Reshaping a minibinder against a Coemansia dioxygenase

How can a small protein cover exposed greasy side chains while also satisfying the charges and backbone groups around them? That is the problem at this site on an Fe2OG dioxygenase domain-containing protein from Coemansia. All structures and binding changes here are computed predictions, not experimental observations.

Target sequence: MEESDDGQYDYLFDDDDDDDYDKDVGSDSGPQPQADHLLMQLTDLLASTPHPPPPRTTPPTTIPGFHLYRTHLPPTLLASYTTWLTARYFSSPTSNQAMHFGPLLDPTTPLGYLARLCRPLRHNPLAFDQAIVNMYAAGEGIGDHVDLRRFMDGICGVSFGAPAVMRLARVMGGGGGGWQERYAEEVEGEDAVYVEVRPGDVYVLEGEARWKWTHGFPRQIEGRDNVVGRRISVTLRTLVPDE

Starting binder: MKKYYTIEIRYPVKTKNKLERVSFRVEFATGRSTPREIRRDLEIALEEIEQTQFRYDDDDDDDDAKYRQFEVVFDD

The two are predicted to dock like this:
């Protein structure tokens, strides 16, 4: 791996970035009381929210095992989830990712509610026990990837905030140096599929979509930023058993 | 009484386009995680960070993304 050829970046690491390791004290501890208040509000709202309707089937894509359920999260929950997730996980401006490990069985909790919402949408009968929460600022994205083999078939994503276009591309054999997790090289033509994902939508990756297609959110679509405002995703997974 | 323990992982990440710092929160359910499970989960969290934080530049307007490089810098 080489540093990018960007000598104009903060290559003052040796000097100007010294203020970063001044943060040996919990710099994020200040927003904890705000997140607690928002959690109480969200929890009350979840307790009063009717069970979601049965999911509507979507037209099949060309990718077996990819499913998209429009507005599956009750719309009345969107603002409270987005506000709580932001305060809980992204109060620091440098934070863009958070993870939860442990069974998500309690639907009175915000992540447990999402797990209950998503569990009937996939074939895997096991409970979710892992979540990753990603935050994207405008102009950001995530490169094409296949989720780690540490996670079982049947991955569900719940979207909040700004919409974004997901790119799915078929995994081609023979990754070059360092791409051993079967990341697809970009292919021309019809091997890439683009799907807009909107707040409240739930997508499912199972079967071919889970194992034989990459997914990601490109930074730009047709020369314009893909994510144009803050986007948050909660991705629910089940760890491979036996450890 | 806590329902989970939280670990925050921080390290600088330099990408082609900018210097970024990544902070991650990893939550563990109390009373259900052994030290071995916590070690495994931390290893998985680090693998996830490596996978997701170092491939964003593949979606830049650079058509030849094969020349992009990622650097992981650990302060300690």
């Amino acid at each position: 791996m080489e540093e990018s050829d960007d000598g104009q970046y903060d290559y003052l690491f040796d000097d100007d970035d010294d203020d970063d390791y001044d943060k040996d004290v919990g710099s994020d501890s200040g927003p904890q009381p705000q997140a607690d208040h928002l959690l109480m509000q969200l929890t009350d709202l979840l307790a009063s929210t009717p069970h979601p309707p049965p999911p509507r089937t979507t037209p099949p894509t060309t990718i077996p095992g990819f499913h998209l359920y429009r507005t599956h999260l009750p719309p009345t929950l969107l603002a409270s989830y987005t506000t709580w997730l932001t305060a809980r996980y992204f109060s620091s401006p440098t934070s863009n990712q958070a993870m939860h490990f442990g069974p998500l069985l309690d639907p009175t909790t915000p992540l447990g509610y999402l797990a209950r919402l998503c569990r009937p949408l996939r074939h895997n009968p096991l409970a979710f026990d892992q979540a990753i929460v990603n935050m994207y600022a405008a102009g950001e994205g995530i490169g094409d990837h296949v989720d780690l083999r540490r996670f079982m078939d049947g991955i569900c994503g719940v979207s909040f905030g700004a919409p974004a276009v997901m790119r799915l591309a078929r995994v081609m054999g023979g990754g070059g140096g360092g791409w051993q997790e079967r990341y697809a090289e970009e292919v021309e033509g019809e091997d890439a599929v683009y799907v807009e994902v909107r707040p409240g939508d739930v997508y499912v990756l199972e079967g071919e979509a889970r194992w034989k297609w990459t997914h990601g959110f490109p930074r730009q679509i047709e020369g314009r930023d893909n994510v144009v405002g803050r986007r948050i995703s909660v991705t629910l997974r089940t760890l491979v058993p036996d450890e | 009484m806590k329902k989970y323990y939280t670990i925050e992982i921080r390290y600088p990440v330099k990408t082609k386009n900018k210097l970024e710092r990544v902070s991650f929160r990893v939550e563990f359910a109390t009373g259900r995680s052994t030290p071995r499970e916590i070690r495994r989960d931390l290893e998985i969290a680090l693998e996830e960070i490596e996978q997701t934080q170092f491939r964003y530049d593949d979606d830049d307007d650079d058509d030849d993304a094969k020349y992009r490089q990622f650097e992981v810098v650990f302060d300690d």

The binder's second strand pairs with the backbone of target Met99 and Phe101, while its helix lies across their side chains and reaches target Arg150 and Arg237. Each round makes several swaps in the incumbent, the best binder so far, and is judged against it.

Round 1 tries R40H, Q69A and F70Y. Binder Arg40 grazes target Arg150 and Leu239; the other two lack steady contacts. Predicted binding is essentially unchanged, so the incumbent stays. His40 remains peripheral, now also brushing target Asp242, which suggests little is at stake in these swaps.

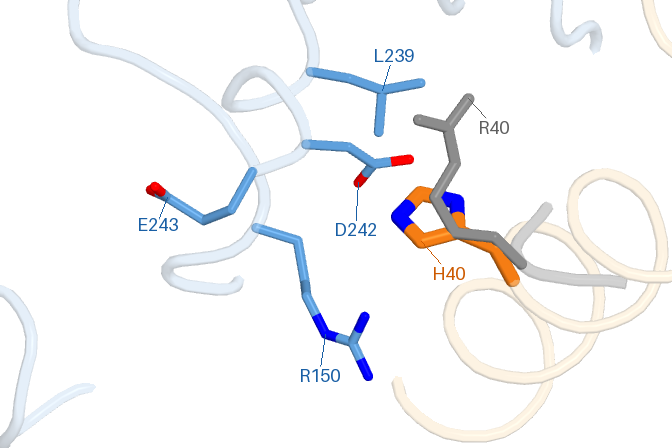
R40H beside target Arg150, Leu239 and Asp242, with the old side chain gray, the new orange and target residues blue. Throughout, dashed lines are the polar contacts of just the one model drawn; only those that persist from model to model count as bonds in the text.

Round 2 combines E48Y, Y56H and D59E. Binder Glu48 touches target Met99 and Ile132 and pairs with Arg237, Tyr56 meets target Gly141, Ile142 and Arg219, and Asp59 is free. The set is predicted to be neutral and is dropped. His56 disengages, but Tyr48 keeps both hydrophobic contacts and hydrogen-bonds to target Asn134, perhaps offsetting the lost salt bridge.

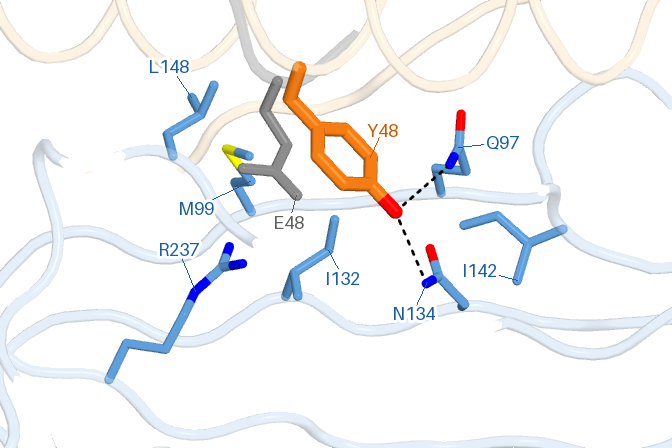
E48Y among target Met99, Ile132, Asn134 and Arg237.

Round 3 makes R36K, D41I and A45K. Binder Arg36 skims target Glu243, Asp41 rests against target Phe101, and Ala45 against Met99 and Phe101. Predicted binding is greatly reduced, and the swaps are discarded. No reliable complex emerges, though a long, charged lysine plausibly cannot fit where alanine meets hydrophobic side chains.

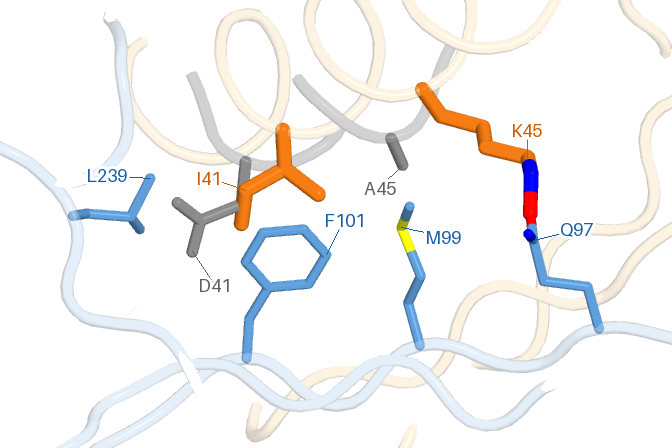
A45K and D41I near target Met99 and Phe101.

Round 4 brings T6K, V72I and F74P. Only binder Thr6 reaches the target, grazing Arg88. Predicted binding is improved, making this the incumbent. The binder shifts and Lys6 forms a salt bridge with target Asp28. That pairing may help, though Ile72 and Pro74, without steady contacts, could act through the fold.

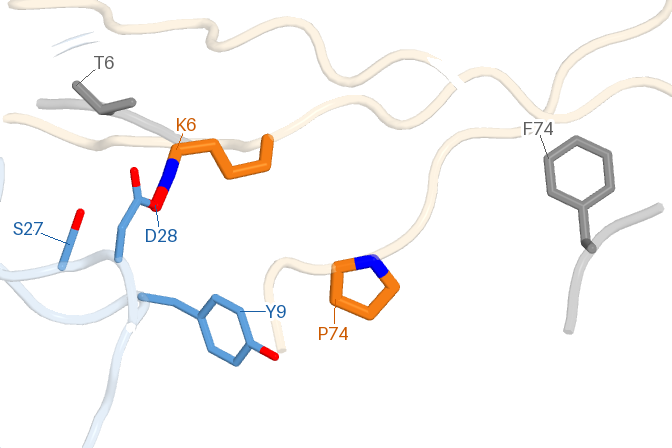
T6K and F74P near target Tyr9 and Asp28, with the old binder overlaid on the new pose.

Round 5 tests M1L, D41T and E48R. Binder Met1 is free, Asp41 touches target Phe101, and Glu48 meets target Met99, Ile132 and Arg237. The combination is predicted to be strongly deleterious and is dropped. Again the placement is unreliable. Arg48 might repel target Arg237, but both sets that lose a credible pose also replace Asp41.

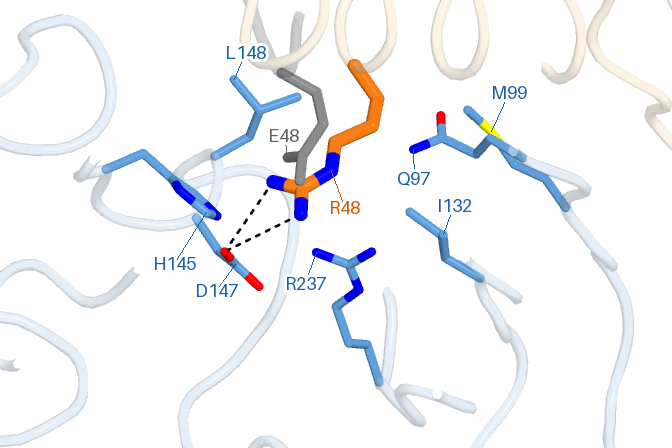
E48R near target Met99, Ile132 and Arg237.

Round 6 introduces K6Q, A45S and Q51H. Binder Lys6 pairs with target Asp28, Ala45 meets target Met99 and Phe101, and Gln51 touches target His145 and hydrogen-bonds to the Val146 backbone. Predicted binding is weaker, so the incumbent stands. Ser45 and His51 preserve their contacts, while Gln6 loses the salt bridge. That loss, or a hydroxyl in hydrophobic surroundings, may be responsible.

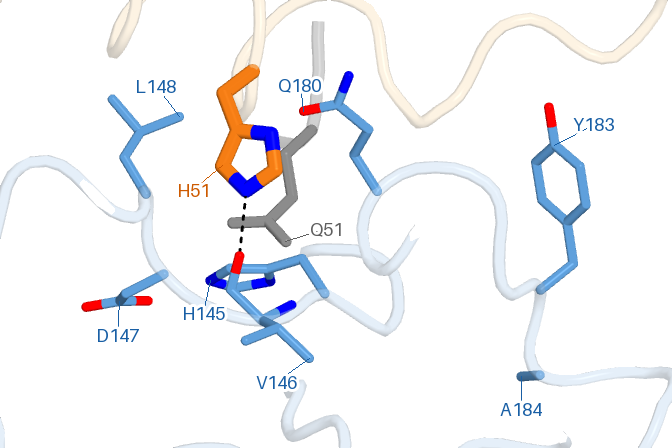
Q51H beside target His145, Val146 and Leu148.

Round 7 applies F28N, E47S and I49Y. Binder Phe28 lies against target Phe101, Glu47 touches target Leu148 and pairs with Arg150, and Ile49 touches target Met99. Predicted binding is much weaker, and none is kept. Ser47 loses the salt bridge, while Asn28 and Tyr49 only graze their neighbours, suggesting poorer coverage of the hydrophobic patch.

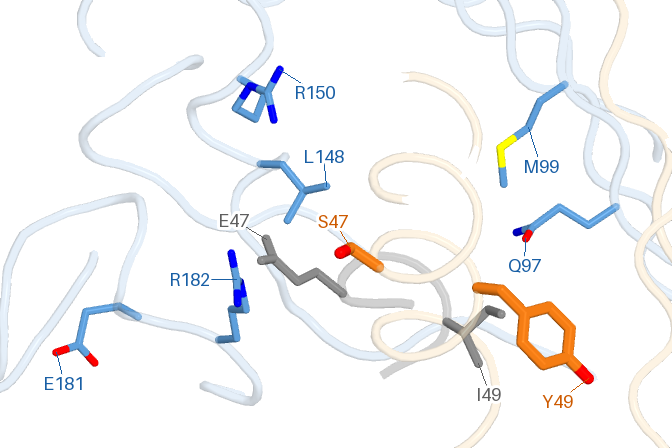
E47S and I49Y near target Met99, Leu148 and Arg150.

Round 8 tries F24Y, R40E and E48S. In the incumbent, Phe24 touches target Asn96, Arg40 pairs with target Asp242, and Glu48 meets target Met99, Ile132 and Arg237. Predicted binding is sharply reduced, and the set is rejected. Tyr24 moves to target Gln97, Glu40 faces a like charge, and Ser48 retains only Met99. Repulsion and lost bulk probably both contribute.

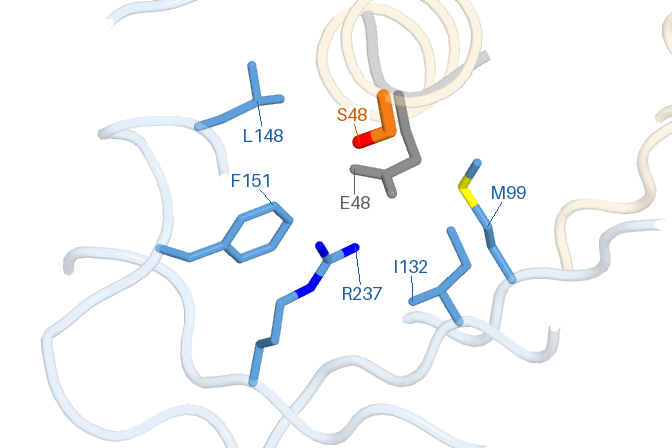
E48S near target Met99, Ile132 and Arg237.

Round 9 makes K2I, V26I and D75L. Of these, only binder Val26 has a steady contact, with target Gln97. With predicted binding about unchanged, the incumbent remains. Ile26 keeps that contact, and the shifted binder picks up target Tyr9 and Asp10, apparently for no net benefit.

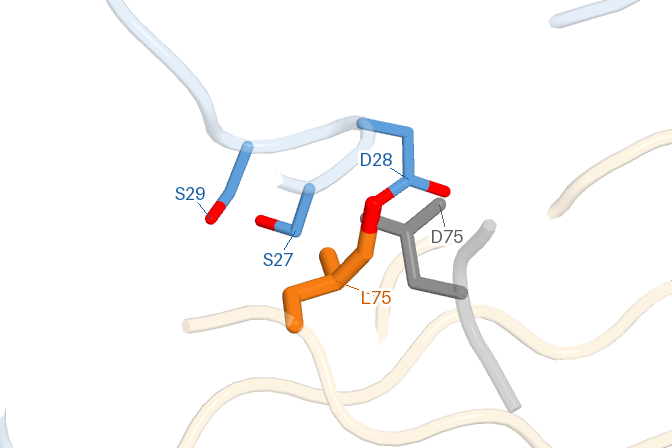
D75L near target Ser27, Asp28 and Ser29, with the old binder overlaid on the new pose.

Round 10 combines Y4F, Q51W and D76Y. Binder Tyr4 touches target Tyr21 and hydrogen-bonds to Asp24, Gln51 engages target His145 and Val146, and Asp76 is free. The swaps are predicted to be neutral and are not retained. Both hydrogen bonds disappear, but Trp51 spreads across target Ile142, His145 and Trp179, possibly compensating with its larger surface.

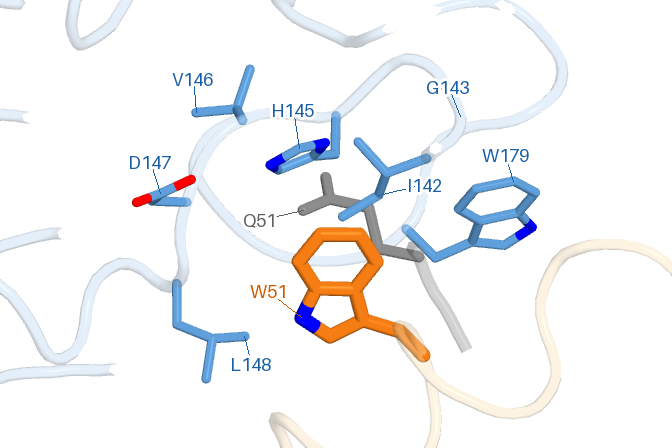
Q51W among target Ile142, His145 and Trp179.

Round 11 tests E47Y, I49W and R55F. Binder Glu47 meets target Leu148 and Arg150, Ile49 touches target Met99, and Arg55 has no steady partner. Predicted binding is far weaker, leaving the incumbent in place. Tyr47 forfeits the salt bridge and Trp49 leaves Met99. As in round 7, an aromatic ring seems a poor substitute for isoleucine.

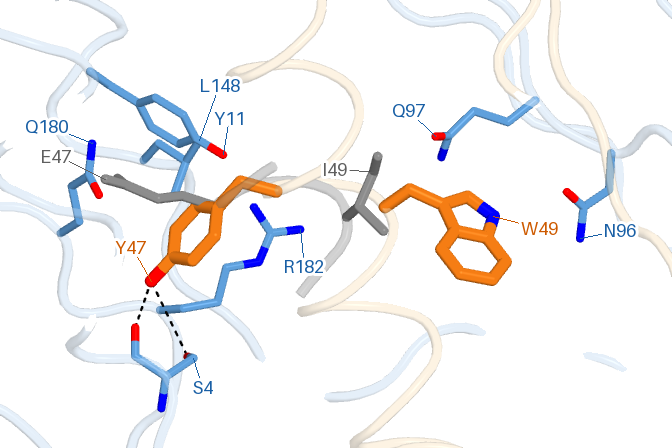
E47Y and I49W near target Gln97, Leu148 and Arg182.

Round 12 makes K2I, T30K and D75L. Binder Thr30 brushes target Phe101; the others are free. Predicted binding is stronger, and all three carry forward. Lys30 only grazes target Asp18, but binder Arg25 regains its backbone bond to target Met99, and Val26 its contact with Phe101, both lost in round 4. Better strand seating may explain the gain. Round 9 shared the other two swaps, pointing to T30K, although V26I clouds that comparison.

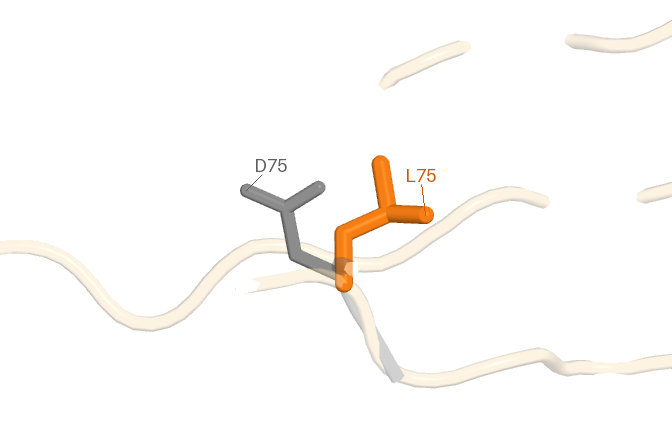
D75L with the old binder overlaid on the new pose and no target residue close enough to draw.

Round 13 introduces Y67V, F70Y and D76N, all at binder positions without steady contacts. The set is predicted to be beneficial and becomes the incumbent. Val67 skims target Glu2, and Asn76 skims target Asp15 and Asp24. Such faint contacts explain little, though removing a negative charge near those acids could help.

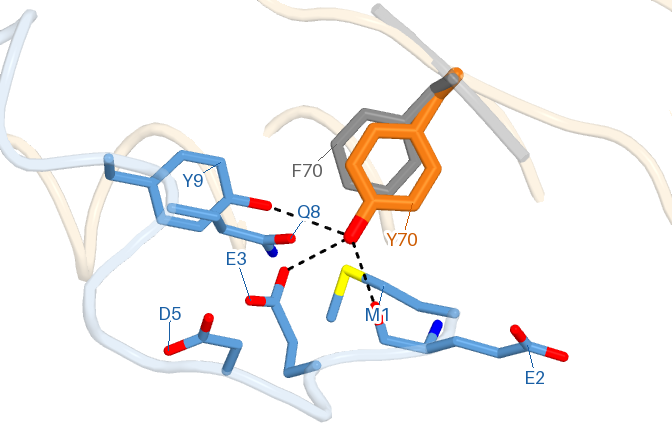
F70Y near target Glu2, Gln8 and Tyr9.

Round 14 tries E47D, L75A and N76R. Binder Glu47 meets target Leu148 and Arg150, Leu75 grazes target Asp28, and Asn76 grazes target Asp15 and Asp24. Predicted binding is virtually unchanged, so nothing carries forward. The shorter Asp47 keeps Leu148 but loses the salt bridge, while the binder gains contacts with target Leu12 and Phe13. The bridge appears dispensable here, adding suspicion to position 49 in rounds 7 and 11.

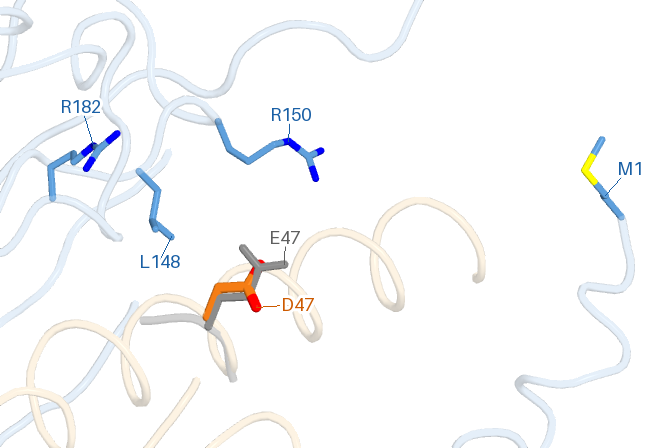
E47D near target Leu148 and Arg150.

Round 15 applies R25M, F28W and I72Y. Binder Arg25 hydrogen-bonds to the backbones of target Arg88 and Met99, Phe28 touches target Phe101, and Ile72 brushes target Tyr11. Predicted binding is reduced, and the incumbent holds. Met25 avoids the like charge of Arg88 but loses the bond to its backbone. That loss, or a poorer fit of Trp28 against Phe101, may outweigh the relief.

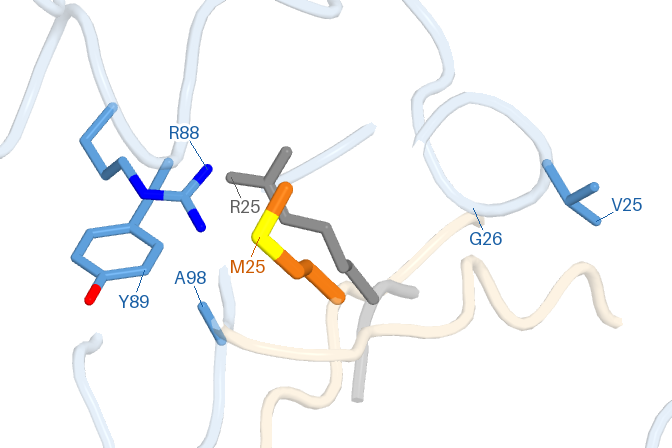
R25M beside target Arg88, Tyr89 and Ala98.

The best design is therefore that of round 13, carrying K2I, T6K, T30K, Y67V, F70Y, V72I, F74P, D75L and D76N. Its predicted binding is much stronger than the starting binder's, and its modelled interface is confident.

Final binder: MIKYYKIEIRYPVKTKNKLERVSFRVEFAKGRSTPREIRRDLEIALEEIEQTQFRYDDDDDDDDAKVRQYEIVPLN

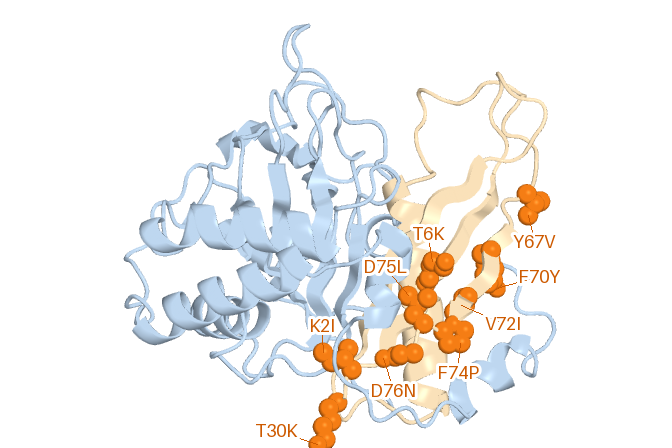
The final complex, with the target pale blue, the binder pale orange and changed side chains as orange spheres.

The predictions favor preserving the central interface and adjusting its edges, although grouped swaps leave individual contributions uncertain. Binder Arg25, Glu27 and Ala29 pair with the backbone of target Met99 and Phe101. Hydrophobic Val26, Phe28, Ile44 and Ile49 cover those side chains, alongside small Ala45 and the conserved Asp41. Position 48 suits a side chain large enough to reach target Ile132, whether glutamate or tyrosine, and position 51 accepts glutamine or tryptophan.

Around this patch, the favored design sets Glu27, Glu47 and Glu48 against target Arg88, Arg150 and Arg237, and Arg36 and Arg40 against target Asp242. It also carries fewer acids at its tail, near the target's acidic stretch. The predictions argue against aromatics at binder position 49, polar or long side chains at 45, replacing Asp41 or Phe28, and charge reversals at 40 or 48.